Researcher: The target is a bacterial D-mannose binding lectin, a sugar-binding protein, or possibly one domain of it. The binder is an 82-residue minibinder.

Target: MANTLSPNQYLVPTGTPGLNQLISSDGRFTFVLQNDGNLVLYRTGFISPSGALWASGTNGKPVQMAVMQNDGNFVIYDRNHSPLWASNTSGRPRSYLVLQNDGNVVIYQPNVPIWATNTAGRSI

Starting binder: DENYELIIEQDLSEREKALIRKAAEKYVREAPEEVRKRIKRARFLSSQESGGVMTFLFSIKLKGVKKDRPVLVYLDREELRV

Structure prediction before any mutation:
């Protein structure tokens, strides 16, 4: 059971062949792109409209996929390749999305430098 | 002839590359004419396999469009036989 979207991995709506959901490693949370177009976080086993912990609000739209882009933006696209929803986190390459056992869905950017000598490309 | 550049940056087998080319060709073949003639580049990003079907995600550069367009292409069980 996958709990992570690596760069350029994506979810497709339920009823479509492919990865439709993430499940936390402890099995307690489900993050699912539904065939109605909504991306929803549930507690596993309590999947109902009133049981949603978070939702993208894209229900009723012609959603094609939700993509964890290599630029760090997590974006839901429609069938016309237009963005319907975004985390607005572009400019953070190699970011990945994790559904955690605490029920949080988090985008992390690995290998972010916090200090450097700034000597790249110097040859004396 | 409507030529475009197919970019595969990943270190993949020849079979994998052949499937990616087939998926890109399917997108081009099925695109509306006004889109097809503007395709400049297809960059392969990732793929998934589920139930004997594969999906392929590309970043598509269109002439005159600033941002690349993400495109998902399906190859069914029969199309995967290469």
């Amino acid at each position: 059971m996958a709990n992570t979207l690596s760069p350029n991995q994506y979810l497709v709506p339920t009823g479509t062949p492919g990865l439709n959901q993430l499940i936390s490693s402890d099995g307690r949370f489900t993050f699912v792109l539904q065939n109605d177009g909504n991306l929803v976080l549930y507690r596993t086993g309590f999947i109902s409209p009133s049981g949603a912990l978070w939702a993208s609000g894209t229900n009723g739209k012609p959603v094609q996929m939700a993509v964890m882009q290599n630029d760090g933006n997590f974006v839901i696209y429609d069938r016309n390749h237009s963005p319907l929803w975004a985390s607005n986190t572009s400019g953070r390459p190699r970011s990945y999305l994790v559904l955690q056992n605490d029920g949080n869905v988090v985008i992390y950017q690995p290998n972010v430098p916090i200090w450097a000598t700034n000597t790249a490309g110097r040859s004396i | 002839d409507e030529n475009y550049e197919l970019i595969i940056e990943q270190d993949l087998s020849e079979r994998e590359k052949a499937l990616i080319r087939k998926a890109a060709e399917k997108y081009v073949r099925e695109a509306p004419e006004e889109v097809r003639k503007r395709i400049k580049r297809a960059r392969f990003l990732s793929s998934q396999e589920s139930g004997g079907v594969m999906t392929f995600l590309f970043s598509i550069k269109l002439k005159g469009v600033k941002k690349d367009r993400p495109v998902l292409v399906y190859l069914d069980r029969e199309e995967l036989r290469v």

Where do they meet?

Modeller: At the target's strand residues Asn8, Tyr10, Met65 and Tyr77, and its loop residues Thr16 to Leu19 and His81. The binder presents three strands and a loop to this patch. All structures and outcomes here are computed, with no experimental check.

Researcher: Does the Q48N/F56W/L57V candidate bind more tightly than the starting design?

Modeller: No, it is predicted to bind far less tightly, with no reliable placement on the target. The binder's Gln48 hydrogen-bonds to the backbone of target Tyr10 and Leu19, Leu57 rests against Tyr10 and Met65, and Phe56 only grazes Tyr10. Asparagine and valine are shorter than the residues they replace and may not reach.

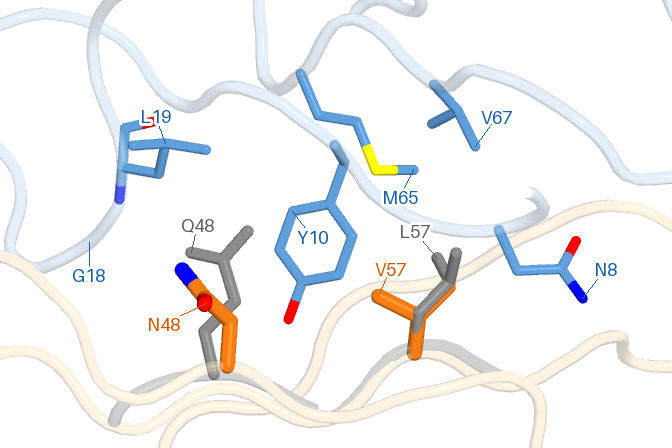
Q48N and L57V on the earlier design's pose near target Tyr10, Leu19 and Met65, with old side chains gray, new ones orange and target residues blue. Dashes in these pictures mark polar contacts in a single prediction; some don't hold up in repeat predictions, and the text doesn't count them.

Researcher: What is the effect of Q48M/R69S/V71L on binding?

Modeller: Strongly negative in the prediction, and the binder's position becomes uncertain. Methionine is about as long as Gln48 but lacks its hydrogen-bonding amide. The binder's Arg69 and Val71 both lie against target His81, so that contact may suffer too.

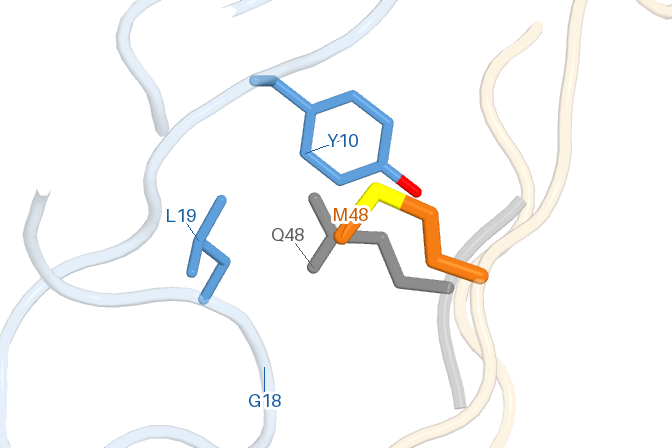
Q48M with target Tyr10, Gly18 and Leu19.

Researcher: How does Q48M/L57K/R69F affect the bound state?

Modeller: It is predicted to be greatly destabilised, with no clear docking. Besides removing the amide and replacing Arg69, this puts a charge where the binder's Leu57 meets target Tyr10 and Met65. Burying lysine against such nonpolar surfaces is usually costly.

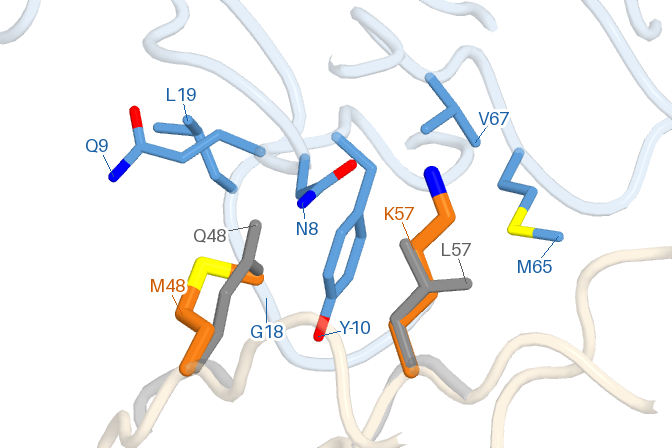
Q48M and L57K on the earlier pose, near target Tyr10, Leu19 and Met65.

Researcher: Is complex formation favoured or disfavoured by Q48W/L57S?

Modeller: Heavily disfavoured in the model, which finds no convincing arrangement. Tryptophan may be too bulky for the space Gln48 occupies by the target backbone, while serine offers little of Leu57's hydrophobic surface. The working design is still the original.

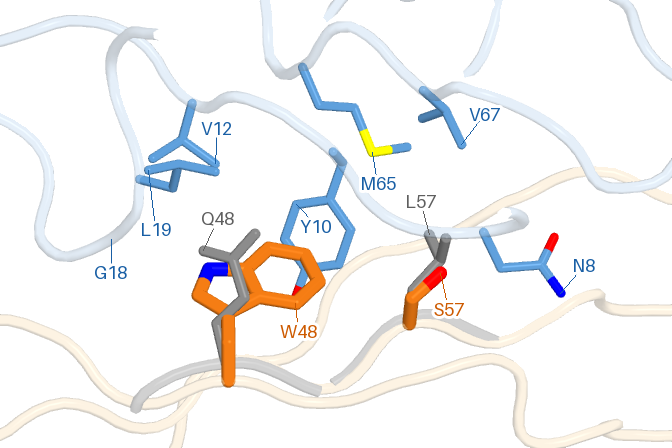
Q48W and L57S on the earlier pose, near target Tyr10, Leu19 and Met65.

Researcher: How do you rate L45V/V71Y/L72I?

Modeller: Most likely harmful to predicted binding. Val45 still touches target Asn8. Tyr71 keeps His81, adds Gln64 and Arg79, and hydrogen-bonds to the Arg79 backbone. Ile72 keeps Tyr10 and Met65 and gains a backbone hydrogen bond to Gln64, while the binder's Tyr27 and Leu62 reach His81. But its Ser46 leaves Asn8, and Gln48 loses its bond to the Tyr10 backbone. I infer that the gains around His81 do not repay those losses.

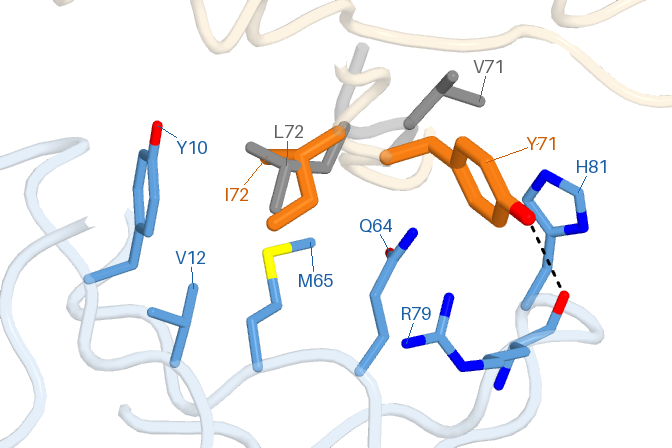
L72I and V71Y with target Tyr10, Gln64, Met65, Arg79 and His81.

Researcher: Will the target be bound less tightly after Q48R/K61Y/L72F?

Modeller: Yes, far less tightly by prediction, and no trustworthy complex emerges. Arginine can donate hydrogen bonds but cannot accept them as Gln48 can. Phenylalanine may crowd target Tyr10 and Met65, where Leu72 sits. The binder's Lys61 has no lasting target contact to lose.

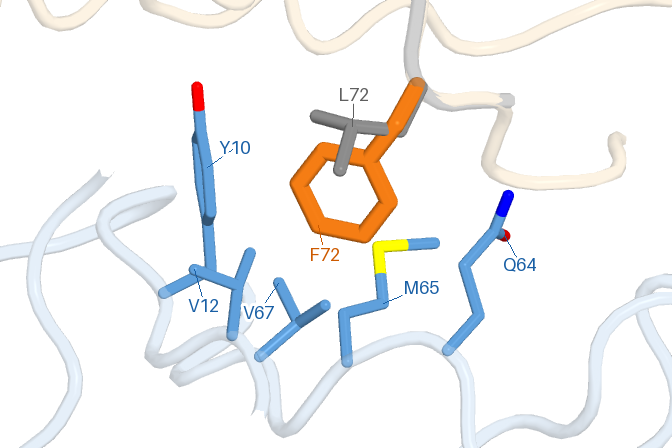
L72F on the earlier pose, near target Tyr10, Gln64 and Met65.

Researcher: Does T55S/V71P bind more tightly than the working design?

Modeller: Yes, it is predicted to, and it becomes the working design. Ser55 keeps threonine's backbone and side-chain hydrogen bonds to target Tyr10, though not its packing. Pro71 touches His81 as valine does. The binder's Ser50 now also meets Pro17, Leu57 meets Val67 and Leu72 meets Gln64, while Pro70 gives up its backbone hydrogen bond to His81. Dropping a methyl group may let the sheet settle closer, or proline may stiffen the loop; the two cannot be separated.

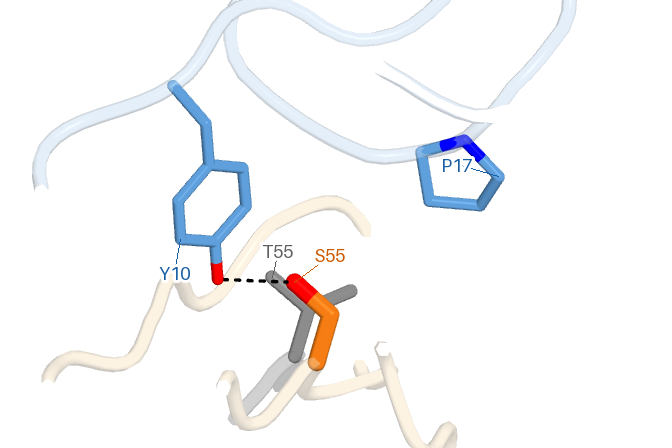
T55S with target Tyr10 and Pro17.

Researcher: What effect does P70S/Y74T have on binding?

Modeller: A strongly negative one, as computed. The binder's Pro70 nestles against target Met65 and Tyr77, whereas serine only brushes Met65, Gln69 and His81. Tyr74 leans on target Thr16, and threonine makes no lasting contact. Both mutations remove a ring, and the lost packing probably explains the drop.

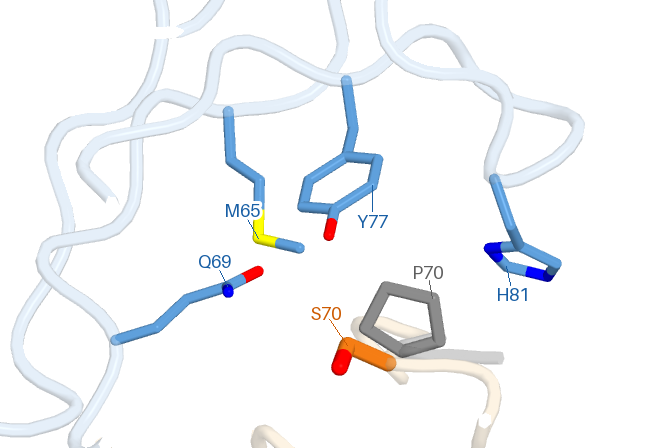
P70S with target Met65, Gln69, Tyr77 and His81.

Researcher: What does V35T/R69I/R77P do to the bound state?

Modeller: It is predicted to be stabilised, and these mutations join the working design. Ile69 lies against target His81 as arginine does, while the binder's Pro71 loses touch with it. Binder positions 35, in a helix, and 77, in a loop, have no steady target contact before or after. An uncharged neighbour may suit His81, but the contacts do not explain the gain.

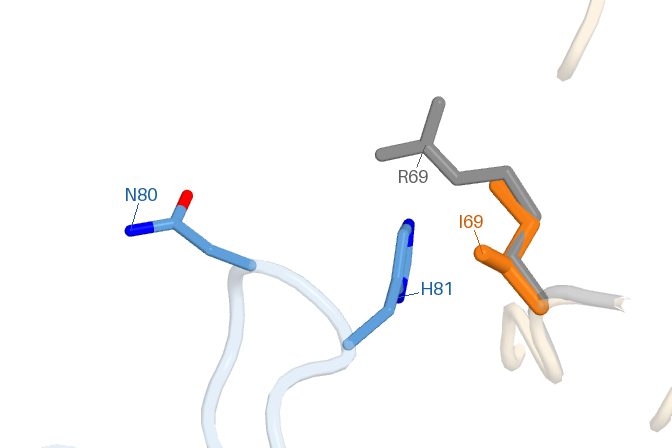
R69I with target Asn80 and His81.

Researcher: Does L45M/I69L/Y74W favour or disfavour the complex?

Modeller: It disfavours it, according to the model. Met45 keeps the contact with target Asn8, and Leu69 the one with His81. Trp74 spreads beyond Thr16 to Val12 and Pro17. The contacts give no reason for the decline, but touching more residues evidently does not guarantee improvement.

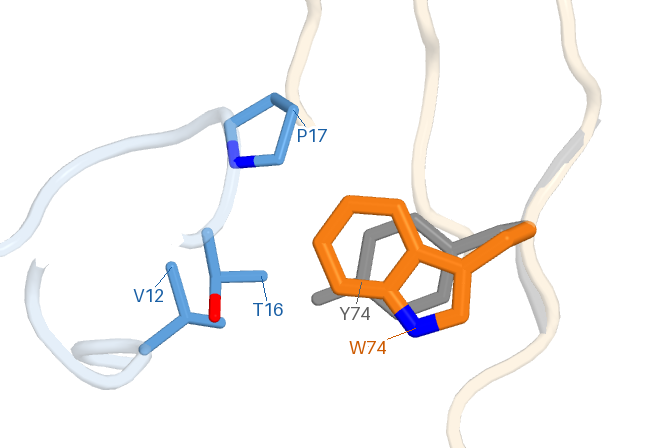
Y74W with target Val12, Thr16 and Pro17.

Researcher: How would you rate Q48V/L57I/P70M?

Modeller: Very harmful to predicted binding, most likely. Val48 keeps a main-chain hydrogen bond to target Tyr10 and touches Tyr10 and Gly18, but glutamine's side-chain bonds are gone. Ile57 retains Tyr10 and Met65. Met70 keeps Met65 but trades Tyr77 and His81 for Val67 and Gln69. The binder's Ser46 gains Tyr10, while Ser50 loses Pro17 and Leu72 loses Met65. New nonpolar contacts seem a poor substitute for the amide and the proline ring.

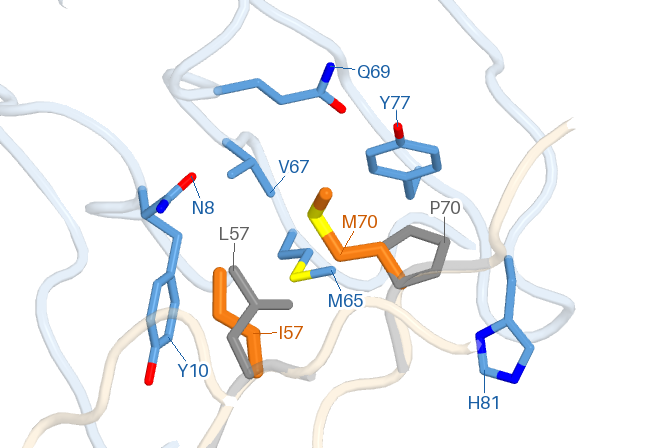
P70M and L57I with target Tyr10, Met65, Val67, Gln69, Tyr77 and His81.

Researcher: Does S50R/L72A loosen the hold on the target?

Modeller: Yes, greatly, in a prediction that leaves the binding position unresolved. The binder's small Ser50 tucks against target Pro17 and Gly18 and hydrogen-bonds to the Gly18 backbone, a fit arginine is unlikely to copy. Alanine also removes most of the side chain with which Leu72 covers Tyr10, Gln64 and Met65.

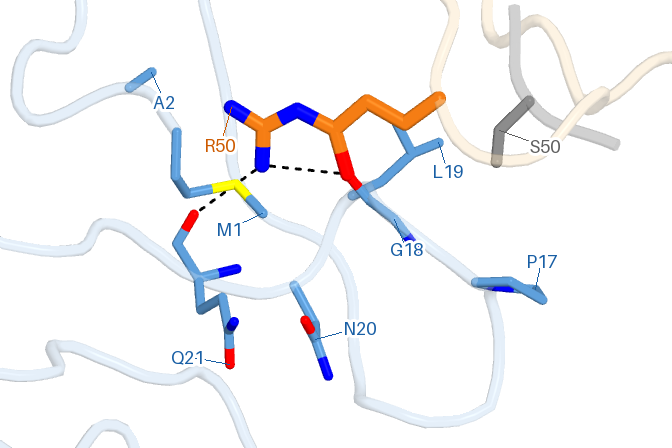
S50R with target Pro17, Gly18, Leu19 and Asn20.

Researcher: Is L45Q/L57V a tighter binder than the working design?

Modeller: No, it is modelled as far weaker, without a dependable placement. Glutamine makes the binder's contact with target Asn8 polar, and valine shortens the reach towards Tyr10 and Met65. Gln48 is unchanged, so its amide alone appears insufficient to hold the complex.

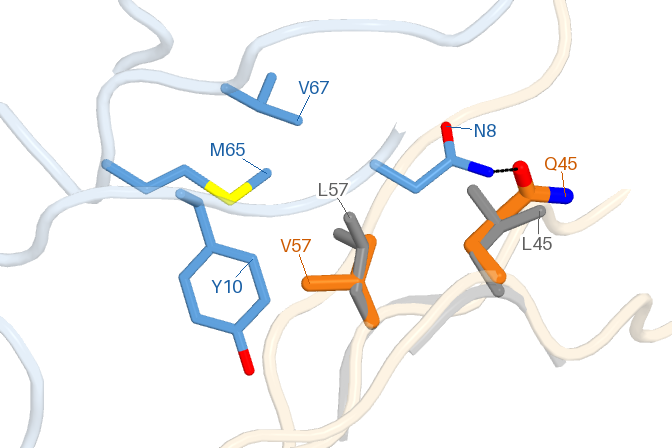
L57V and L45Q with target Asn8, Tyr10, Met65 and Val67.

Researcher: And the effect of Q48W/S50F/S55Y?

Modeller: Strongly negative, with no well-defined complex predicted. These binder side chains hydrogen-bond to the target at Tyr10, Gly18 and Leu19. Large aromatic replacements probably disrupt those bonds and crowd the surface.

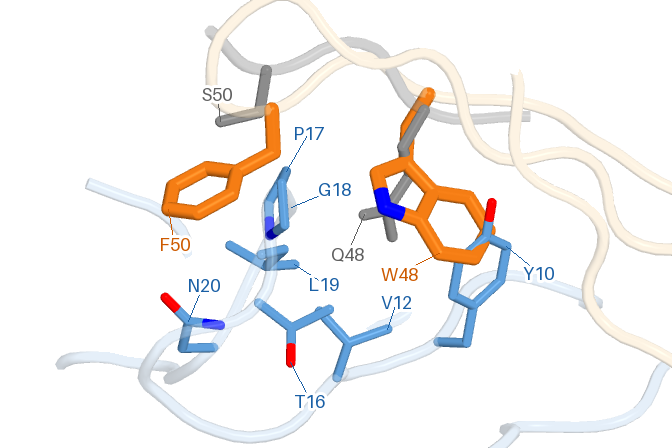
Q48W and S50F on the earlier pose, near target Tyr10, Pro17, Gly18 and Leu19.

Researcher: How is the bound state affected by S46W/Q48I?

Modeller: It is greatly destabilised in the prediction, and the docking is uncertain. The binder's Ser46 sits close to target Asn8 and hydrogen-bonds to its backbone, a role tryptophan is ill shaped for. Isoleucine's side chain can make none of Gln48's hydrogen bonds.

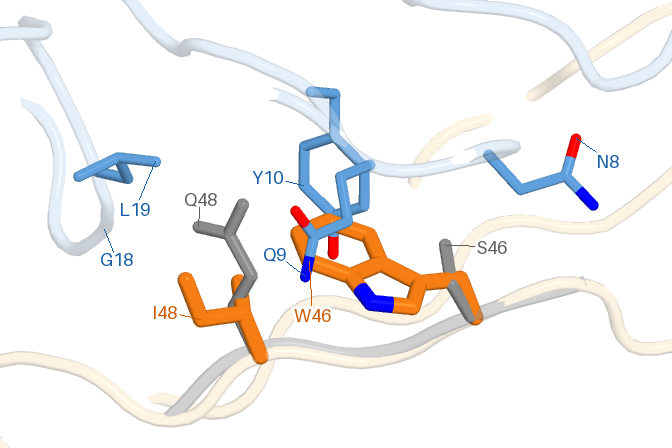
Q48I and S46W on the earlier pose, near target Asn8, Tyr10 and Leu19.

Researcher: Is complex formation favoured or disfavoured by E2G/V65A/L80Q?

Modeller: Favoured, by prediction, so this becomes the working design. All three positions lie in binder loops, and none holds a steady target contact before or after. The contacts offer no explanation; an indirect effect on the binder's fold is possible.

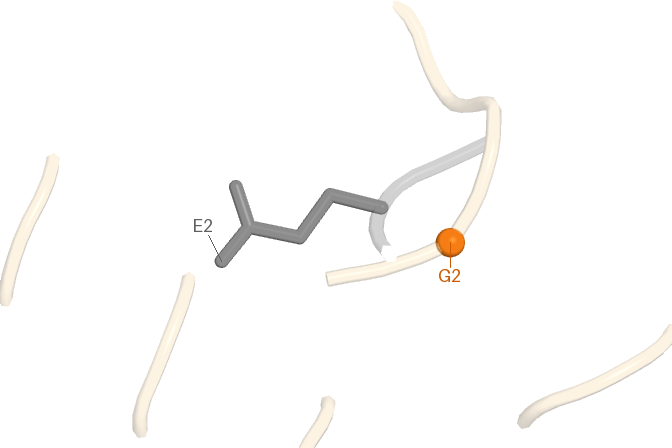
E2G, with no target residue near enough to be drawn.

Researcher: What is your rating of Q48V/I69A/L72F?

Modeller: Most likely very harmful, as the model cannot place the binder reliably. Valine removes the Gln48 amide, alanine leaves less surface for target His81, and phenylalanine may fit poorly in Leu72's place by Tyr10, Gln64 and Met65.

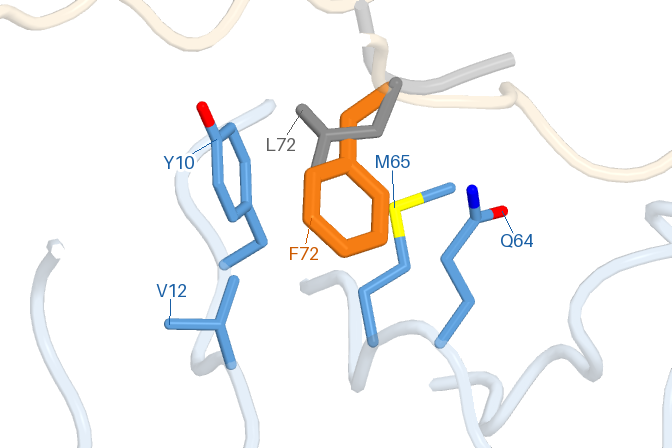
L72F with target Tyr10, Val12, Gln64 and Met65.

Researcher: Which design is best overall?

Modeller: The one combining T55S/V71P, V35T/R69I/R77P and E2G/V65A/L80Q. It is predicted to bind far better than the starting design, and its modelled interface is well defined.

Final binder: DGNYELIIEQDLSEREKALIRKAAEKYVREAPEETRKRIKRARFLSSQESGGVMSFLFSIKLKGAKKDIPPLVYLDPEEQRV

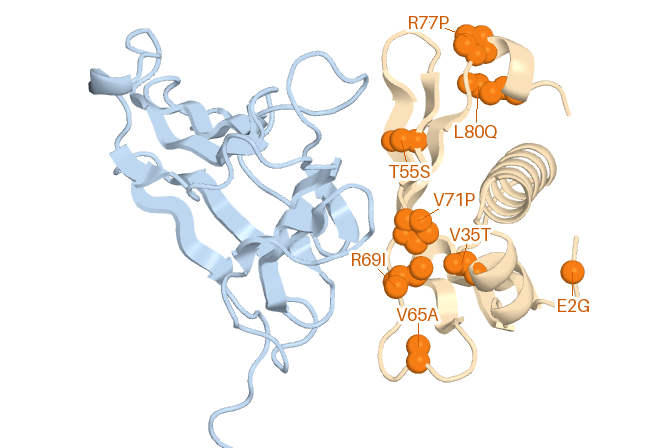
The final complex, with the target pale blue, the binder pale orange and side chains that differ from the start as orange spheres.

Researcher: What does this target want from a binder?

Modeller: The predictions favour compact polar side chains that hydrogen-bond to its exposed backbone: Ser46 at target Asn8, Gln48 at Tyr10 and Leu19, and Ser50 at Gly18. Every candidate replacing Gln48 fares far worse, though each carries other mutations too. A small hydroxyl side chain at binder position 55 adds bonding to Tyr10.

Beside these, they favour closely fitting nonpolar groups: Leu57 and Leu72 over target Tyr10 and Met65, and Pro70 against Met65, Tyr77 and His81. At the margins, the binder's Leu45 meets Asn8, Val53 meets Pro17, Ile69 meets His81 and Tyr74 meets Thr16.

The predictions argue against bulky residues at the hydrogen-bonding positions, against shrinking, enlarging or charging the central leucines, and against gaining peripheral contacts at the cost of backbone hydrogen bonds. Since no mutation appears alone, these preferences are inferred from combinations. The candidates that improve all keep Ser46, Gln48, Ser50, Leu57, Pro70 and Leu72.